# Residue replacements in a minibinder against a Sandaracinus amylolyticus protein

The target is a peptidase C-terminal archaeal/bacterial domain-containing protein from Sandaracinus amylolyticus, or possibly one domain of it.

Target sequence: MMKIRSVVMALGCVGLAACSGGSDSASAAVTLSGPGFAATTLRGTAGGPQAGSALGGDCIGQFPTSAQHTVTVGAAIPMLRVLVNGGPEADTTLAVRRPDGTVVCNDDSGDPGNSLNPIVEIANAAPGQYQVYVGGYSTGDTWASYTLGFSEQAGQYPSQVVAAP

Starting binder sequence: DYDSLSEKDKEIFLNFEERLERLAGISYELAFEFYFGNTEKYKKKGNSKLARVAKDHFREVRRRALQ

Predicted starting complex, target first:
Amino acid sequence: MMKIRSVVMALGCVGLAACSGGSDSASAAVTLSGPGFAATTLRGTAGGPQAGSALGGDCIGQFPTSAQHTVTVGAAIPMLRVLVNGGPEADTTLAVRRPDGTVVCNDDSGDPGNSLNPIVEIANAAPGQYQVYVGGYSTGDTWASYTLGFSEQAGQYPSQVVAAP
Amino acid sequence: DYDSLSEKDKEIFLNFEERLERLAGISYELAFEFYFGNTEKYKKKGNSKLARVAKDHFREVRRRALQ
């Protein structure tokens, strides 16, 4: 019991994904158990060569050709919000492919913190795998590092999403 | 992009631009709220071109405010 404490050493790799280390918040995958899911975050770098129109949801921006994250929903969630915090100066954009293949996009959440970061809202989110693409608004934008958050609460905005230590 | 808008949408954009610039002269927060409310309306009507043109202009306003 007490001997497990050294698990988080600089080698960093006992409790979580394949010694990828750290908080594992940089992991490409996460499971949300269902309503009341435990708070979690993921990290990544926005952007790529794929125009959002290729994702099938009239998405604005430039995205990677493959999803940065796969999110598994274990039980239906009445309101799932996916939030990107790319920082106060970035203009990130978000696309989420649902298990049925349809895509929901957003490029601006109206964040009271004055950021141009997005939220995707999915009412009655079905169990299954969701693919998350984080892009930049235009080809001229600097590709920002971001923190991806998940919420059931309408009052949360991207500027409040911070990486776990 | 502006040049690709219908004549009706060009008039809507020019009105948006004038009002946005006036609000930005008062406070960035007012301009931000006005920008967001209008672009959400354009998106809900399926007018993604107008929403994009409006956002491109707002990005310029924002750049000036953040200097």
């Amino acid at each position: 019991m007490m001997k497990i404490r050294s698990v988080v050493m600089a080698l960093g790799c006992v409790g979580l994904a394949a010694c990828s280390g750290g908080s594992d918040s940089a992991s490409a995958a996460v499971t949300l158990s269902g309503p009341g899911f435990a708070a979690t975050t993921l990290r990544g770098t926005a952007g790529g060569p794929q125009a959002g129109s290729a994702l099938g949801g009239d998405c604005i921006g430039q995205f990677p050709t493959s999803a940065q994250h796969t999110v598994t929903v274990g039980a239906a969630i009445p309101m799932l919000r996916v939030l990107v915090n790319g920082g106060p100066e970035a203009d990130t954009t978000l696309a989420v492919r649902r298990p049925d293949g349809t895509v929901v996009c957003n490029d601006d959440s109206g964040d009271p913190g004055n950021s141009l970061n997005p939220i995707v809202e999915i009412a009655n989110a079905a169990p299954g795998q969701y693919q998350v693409y984080v892009g930049g608004y235009s080809t001229g934008d600097t590709w920002a590092s971001y923190t991806l958050g998940f919420s059931e609460q309408a009052g949360q905005y991207p500027s409040q999403v911070v990486a776990a230590p | 992009d502006y040049d690709s808008l219908s004549e009706k949408d060009k008039e809507i954009f020019l009105n948006f631009e004038e009002r946005l610039e006036r609000l930005a002269g008062i406070s960035y927060e007012l301009a931000f709220e006005f920008y967001f409310g209008n672009t959400e309306k354009y998106k809900k009507k399926g007018n993604s071109k107008l929403a994009r043109v409006a956002k491109d202009h707002f990005r310029e306003v924002r750049r000036r405010a953040l200097q």

All structures and effects on binding described here come from calculation, and none has been measured.

(1) The first mutant combines Phe58Leu and Arg62Glu, and computed binding goes down sharply from the starting baseline. In the binder's third helix, Phe58 and Arg62 both rest against target Leu116, and Arg62 hydrogen-bonds to the backbone of target Pro88. The mutant has no reliably predicted position on the target. A smaller hydrophobic side chain and a new negative charge near an acidic surface could both hurt, but their effects cannot be separated.

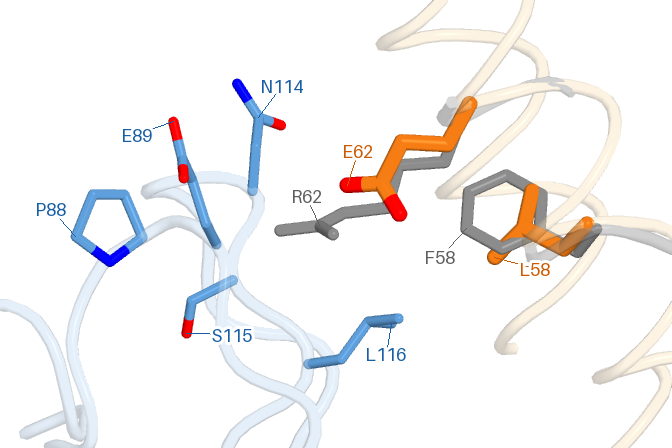
Phe58Leu and Arg62Glu are overlaid on the baseline pose, with old side chains in gray, new ones in orange, and target residues including Pro88, Glu89 and Leu116 in blue. Throughout, dashed lines are the polar contacts of just the one model drawn; some don't hold up in repeat predictions, and the text doesn't count them.

(2) With Thr39His, predicted affinity rises. Thr39, in the binder's second helix, has no persistent contact with the target, whereas histidine hydrogen-bonds to target Asp107 and lies against both Asp107 and Asp108. Binder Lys55 also gains a salt bridge to Asp108. The larger hydrogen-bond donor probably reaches an acidic loop that threonine cannot. This mutant becomes the baseline.

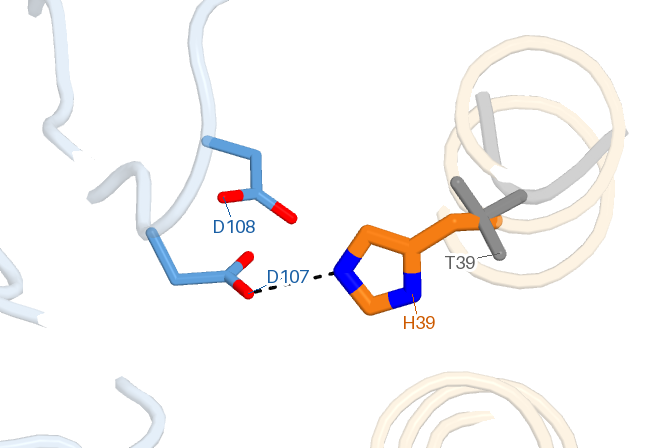
Thr39His is shown with target Asp107 and Asp108.

(3) Tyr28Lys is disfavored by the calculation. The tyrosine, in helix 2, leans on target Asn114, while lysine finds no lasting partner. Target Asp108 also loses its packing with binder Tyr35 and His39 and its salt bridge with Lys55. A broad ring seems to suit this spot better than a flexible, charged chain, and Tyr28 stays.

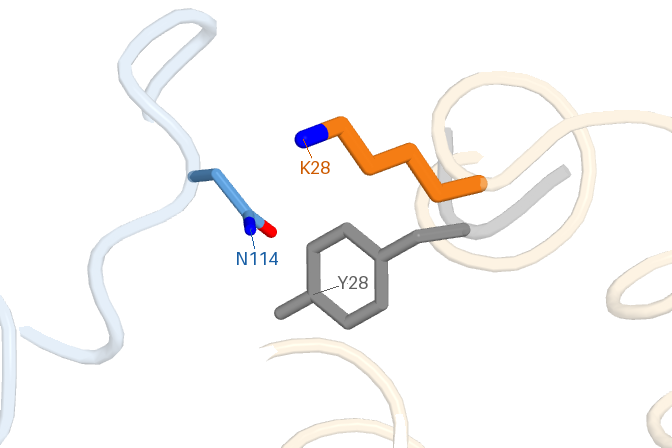
Tyr28Lys is shown beside target Asn114.

(4) Arg52Val is predicted to be advantageous. At this helix 3 position, valine keeps both the packing against target Ile60 and the hydrogen bond from its own backbone to target Tyr137. The three Asp108 contacts lost in mutant 3 disappear here too, so the contacts do not explain the gain. Possibly a compact hydrophobic group covers Ile60 without the cost of immobilizing a long arginine. The baseline now carries His39 and Val52.

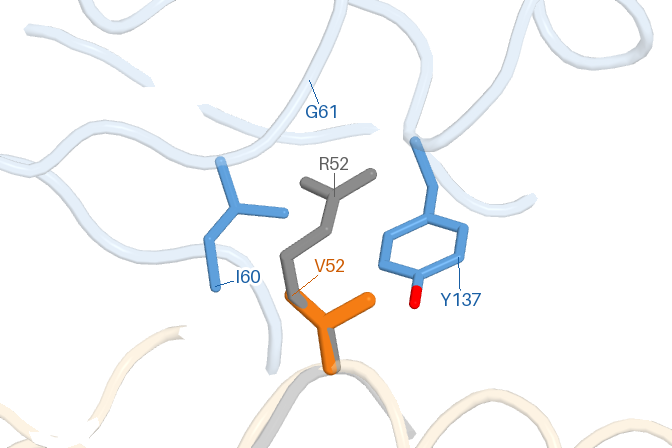
Arg52Val appears with target Ile60, Gly61 and Tyr137.

(5) The Lys43His mutant is much less likely to bind, by the model, and is set aside. Lys43 in helix 2 forms a salt bridge with target Asp107, which the shorter, mostly neutral histidine only grazes. Binder His39 also stops packing against Asp107. A new hydrogen bond from binder Tyr28 to target Asn114 apparently cannot offset the looser hold on this aspartate.

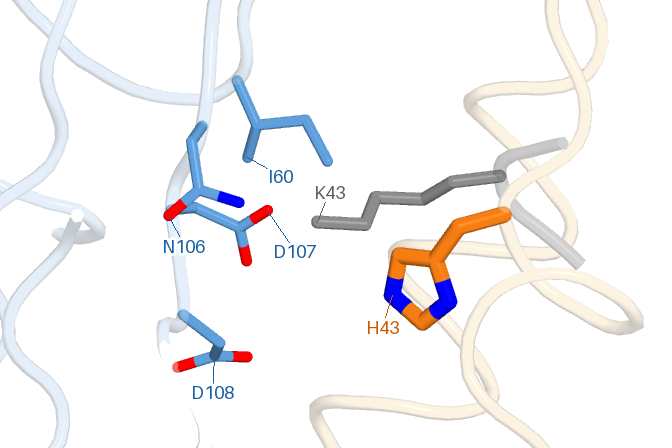
Lys43His is drawn with target Ile60, Asn106, Asp107 and Asp108.

(6) Predicted affinity falls steeply with Phe32Arg, leaving the baseline unchanged. The phenyl ring in helix 2 lies over target Gly110, whereas arginine hydrogen-bonds to target Asn114 and the backbone of Asp111. Binder Tyr28 gains a hydrogen bond to Asn114, but binder Phe36 loses contact with target Ser109, and His39 loses both its hydrogen bond and its packing with target Asp107. The new polar contacts may come at the expense of the fit farther along the helix.

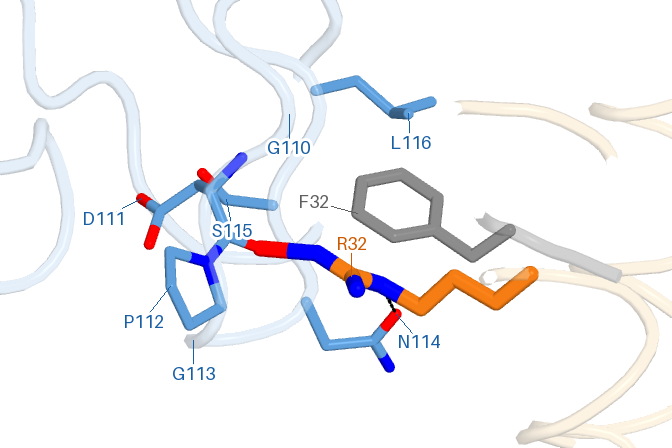
Phe32Arg is shown with the target segment from Gly110 to Leu116.

(7) Tyr35His is predicted to be severely damaging and is not kept. Tyr35, in helix 2, hydrogen-bonds to target Asp108, and with histidine in its place the model yields no dependable complex. Histidine can also donate a hydrogen bond, but it probably lacks the reach and bulk of tyrosine.

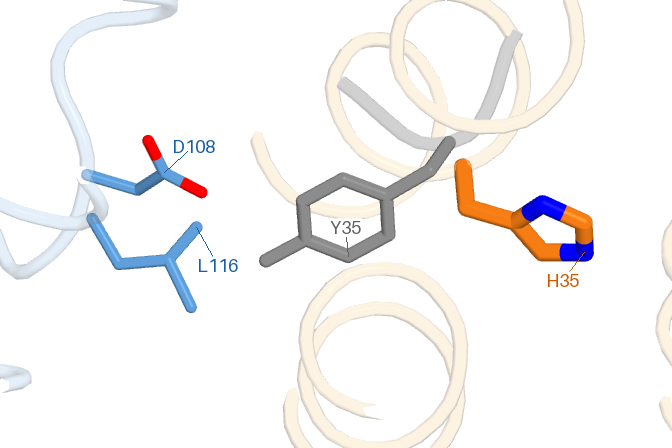
Tyr35His is superimposed on the baseline pose near target Asp108 and Leu116.

(8) Computed binding goes far down with Arg59Ala, so the arginine is retained. From helix 3, Arg59 makes salt bridges to target Asp91 and Asp141 and lies against Tyr137. A methyl group offers neither that charge nor that surface, which may be why the mutant cannot be placed on the target with confidence.

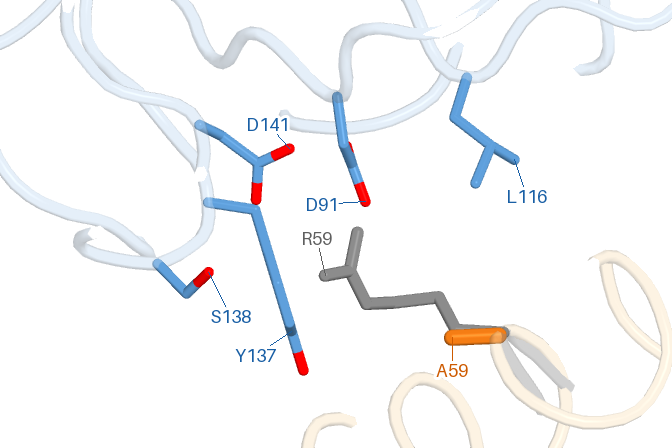
Arg59Ala is laid onto the baseline pose among target residues including Asp91, Tyr137 and Asp141.

(9) The calculation strongly disfavors Phe36Ser. The helix 2 phenylalanine spreads across target Asp108, Ser109 and Gly110, while serine makes only marginal contact with Gly110. This run of small loop residues likely needs a broad side chain to cover it, and Phe36 remains in the baseline.

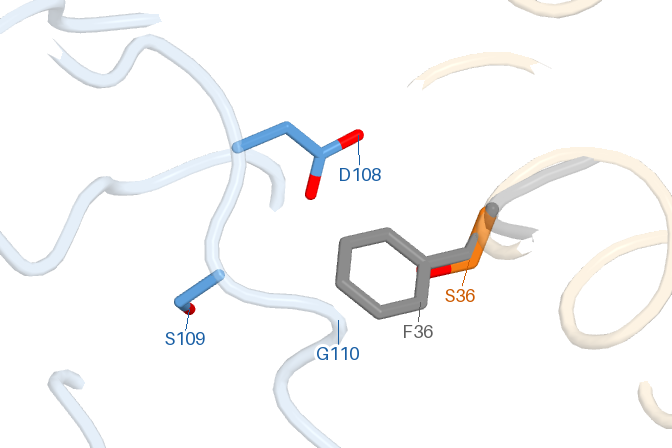
Phe36Ser appears with target Asp108, Ser109 and Gly110.

(10) With Lys43Asn, predicted affinity falls, and lysine again stays. Asparagine trades the salt bridge to target Asp107 for a hydrogen bond. The setback is smaller than with histidine, which hardly reaches that residue. Together the two mutants suggest that a neutral hydrogen bond recovers only part of what the charge pair provides.

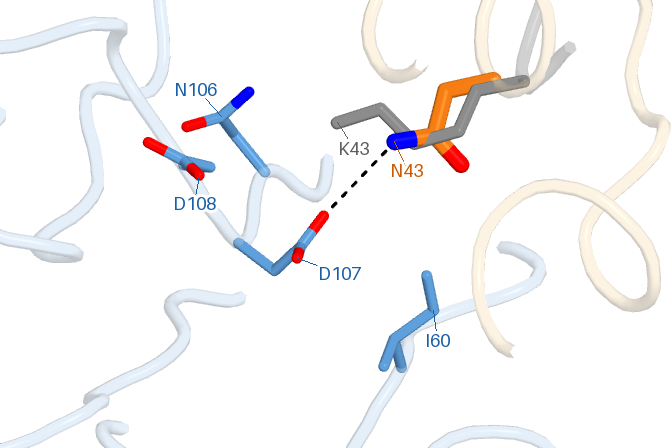
Lys43Asn is drawn with target Ile60, Asn106, Asp107 and Asp108.

(11) Asp56Gly together with Arg62Asn makes the design far less likely to bind, by the model, and neither is adopted. In baseline helix 3, Asp56 hydrogen-bonds to target Tyr137, while Arg62 bonds to the target backbone at Pro88 and Asn114 and rests on Leu116. No trustworthy arrangement emerges for the mutant. Glycine removes a side chain and may loosen the helix, and asparagine is much shorter than arginine, so either could be responsible.

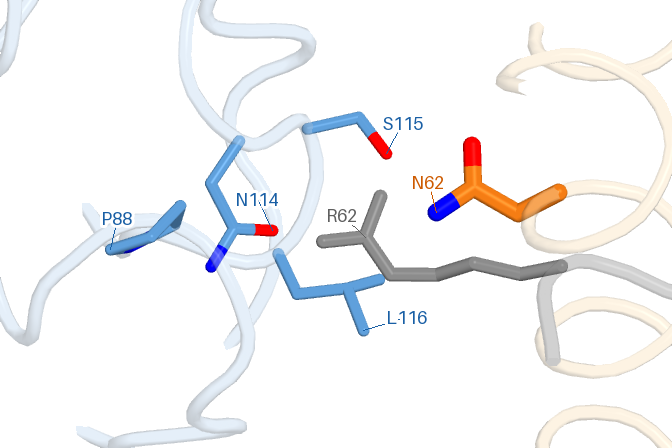
Arg62Asn is shown with target Pro88, Asn114, Ser115 and Leu116.

(12) Arg62Leu is heavily disfavored by the calculation and is dropped. The mutant's placement is too uncertain to assign contacts. Leucine could in principle pack against target Leu116, but its side chain cannot hydrogen-bond to the backbone of Pro88 or Asn114. This single replacement suggests that hydrophobic contact is not enough at position 62.

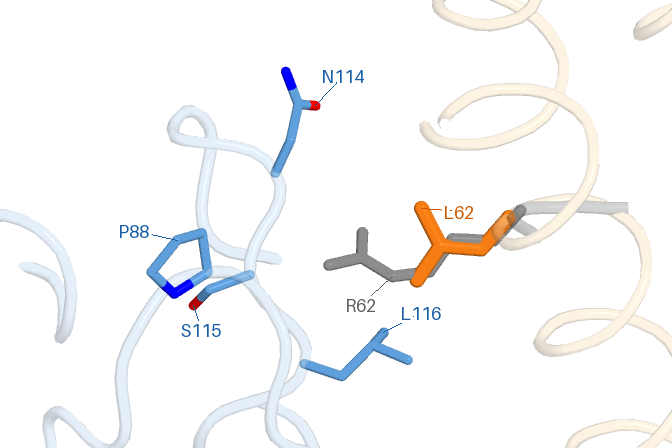
Arg62Leu is overlaid on the baseline pose beside target Pro88, Asn114, Ser115 and Leu116.

(13) Pairing Phe32Asn with Arg62Tyr sends computed binding sharply down, and the baseline stands. The replacements remove the ring that covers target Gly110 and the arginine that links target Pro88, Asn114 and Leu116, and the model settles on no convincing complex. The result fits the other losses of Arg62, although Asn32 may contribute.

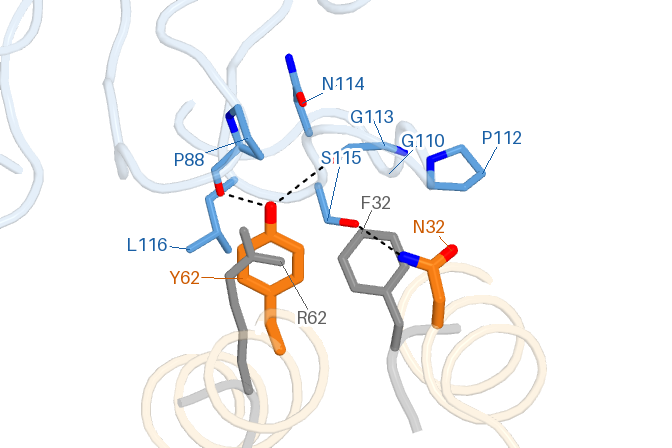
Phe32Asn and Arg62Tyr appear with target residues including Pro88, Gly110, Asn114 and Leu116.

(14) Pairing Phe32Arg with Ser48Ile raises predicted affinity. In helix 3, Ser48 only brushes target Asp58, whereas isoleucine packs against both Asp58 and Ile60. Arg32 gives up the phenylalanine's contact with target Gly110, lies against Pro112, and hydrogen-bonds to the Pro112 backbone and to Asn114. This time binder Phe36 and His39 keep their contacts. Only Ile48 distinguishes this design from mutant 6, so it accounts for the reversal, plausibly by extending the hydrophobic cover of Ile60. Whether Arg32 helps once Ile48 is present is unknown, because Ser48Ile is not tested alone. Both replacements enter the baseline.

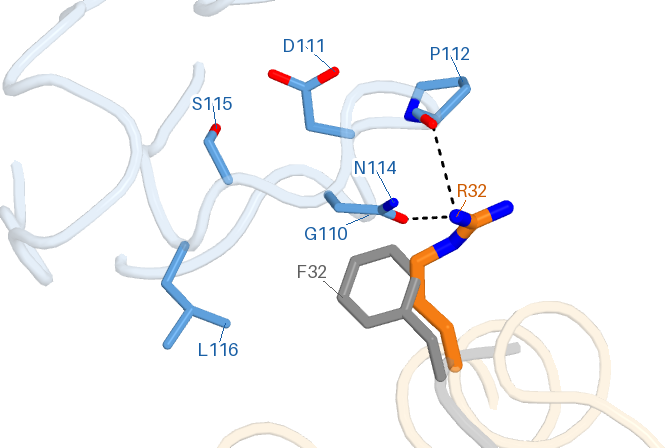
Phe32Arg is shown with target residues including Gly110, Pro112 and Asn114.

(15) Tyr35Leu is predicted to be highly damaging and is not carried forward. In the current baseline, Tyr35 both hydrogen-bonds to target Asp108 and packs against it, while the mutant has no well-defined binding geometry. Leucine lacks both the ring and the hydroxyl. Taken with the histidine result, this points to a need for a long aromatic donor.

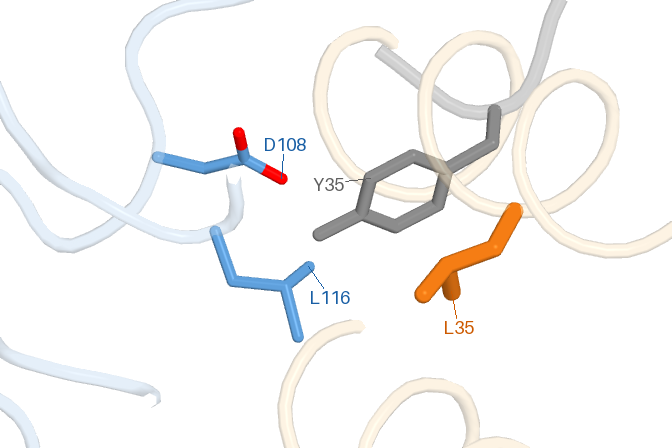
Tyr35Leu is drawn with target Asp108 and Leu116.

(16) Predicted affinity falls greatly with Arg59Phe, so Arg59 stays. A phenyl ring might pack against target Tyr137, but it cannot replace the salt bridges to Asp91 and Asp141, and no reliable complex is obtained. Since small and large nonpolar residues both fare poorly here, the positive charge is probably what matters.

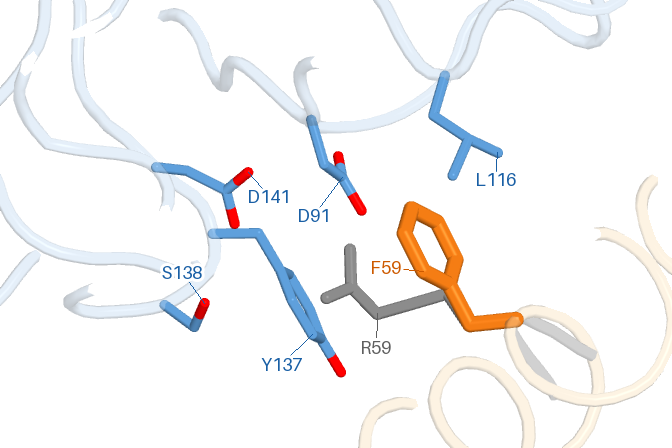
Arg59Phe is superimposed on the baseline pose with target residues including Asp91, Tyr137 and Asp141.

The best design overall is mutant 14, which carries Phe32Arg, Thr39His, Ser48Ile and Arg52Val. The calculation favors it by a wide margin over the starting binder and predicts its interface with confidence.

Final binder sequence: DYDSLSEKDKEIFLNFEERLERLAGISYELAREFYFGNHEKYKKKGNIKLAVVAKDHFREVRRRALQ

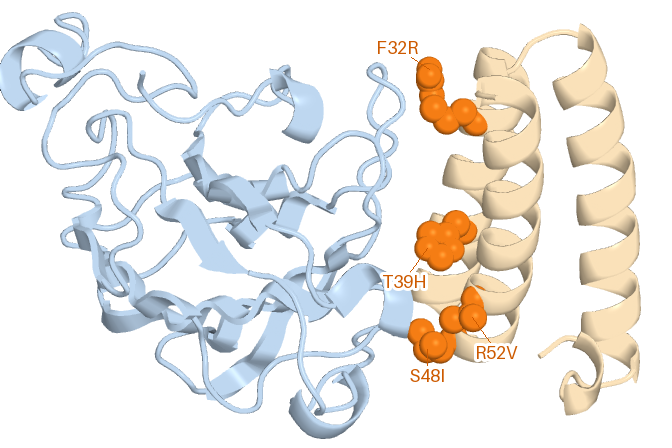
The final complex is shown with the target in pale blue, the binder in pale orange, and the side chains that differ from the start as orange spheres.

Against this target, the predictions favor a binder whose second and third helices meet the aspartates with positive charges and hydrogen-bond donors. Lys43 pairs with target Asp107, and Arg59 with target Asp91 and Asp141, while His39 and Tyr35 hydrogen-bond to target Asp107 and Asp108, respectively. Position 62 is best served by arginine, which reaches the target backbone at Pro88 and Asn114. Binder Lys55 bridges Asp91 and Asp107 but is never varied. Binder Asp56 and Phe58, which contact target Tyr137 and Leu116, are changed only in double mutants, so their own importance is uncertain.

Around these polar contacts, the predictions favor aromatic rings at binder positions 28 and 36, against the target loop from Asp108 to Asn114, and branched hydrophobic residues at 48 and 52, against target Ile60. Position 32 accepts phenylalanine, or arginine when Ile48 accompanies it. The changes to avoid, by the model, are removing the positive charge at 43, 59 or 62, shortening Tyr35, and giving up the rings at 28 or 36. Added positive charge is not favored in itself, and appears to help only where it reaches a partner without disturbing neighboring contacts.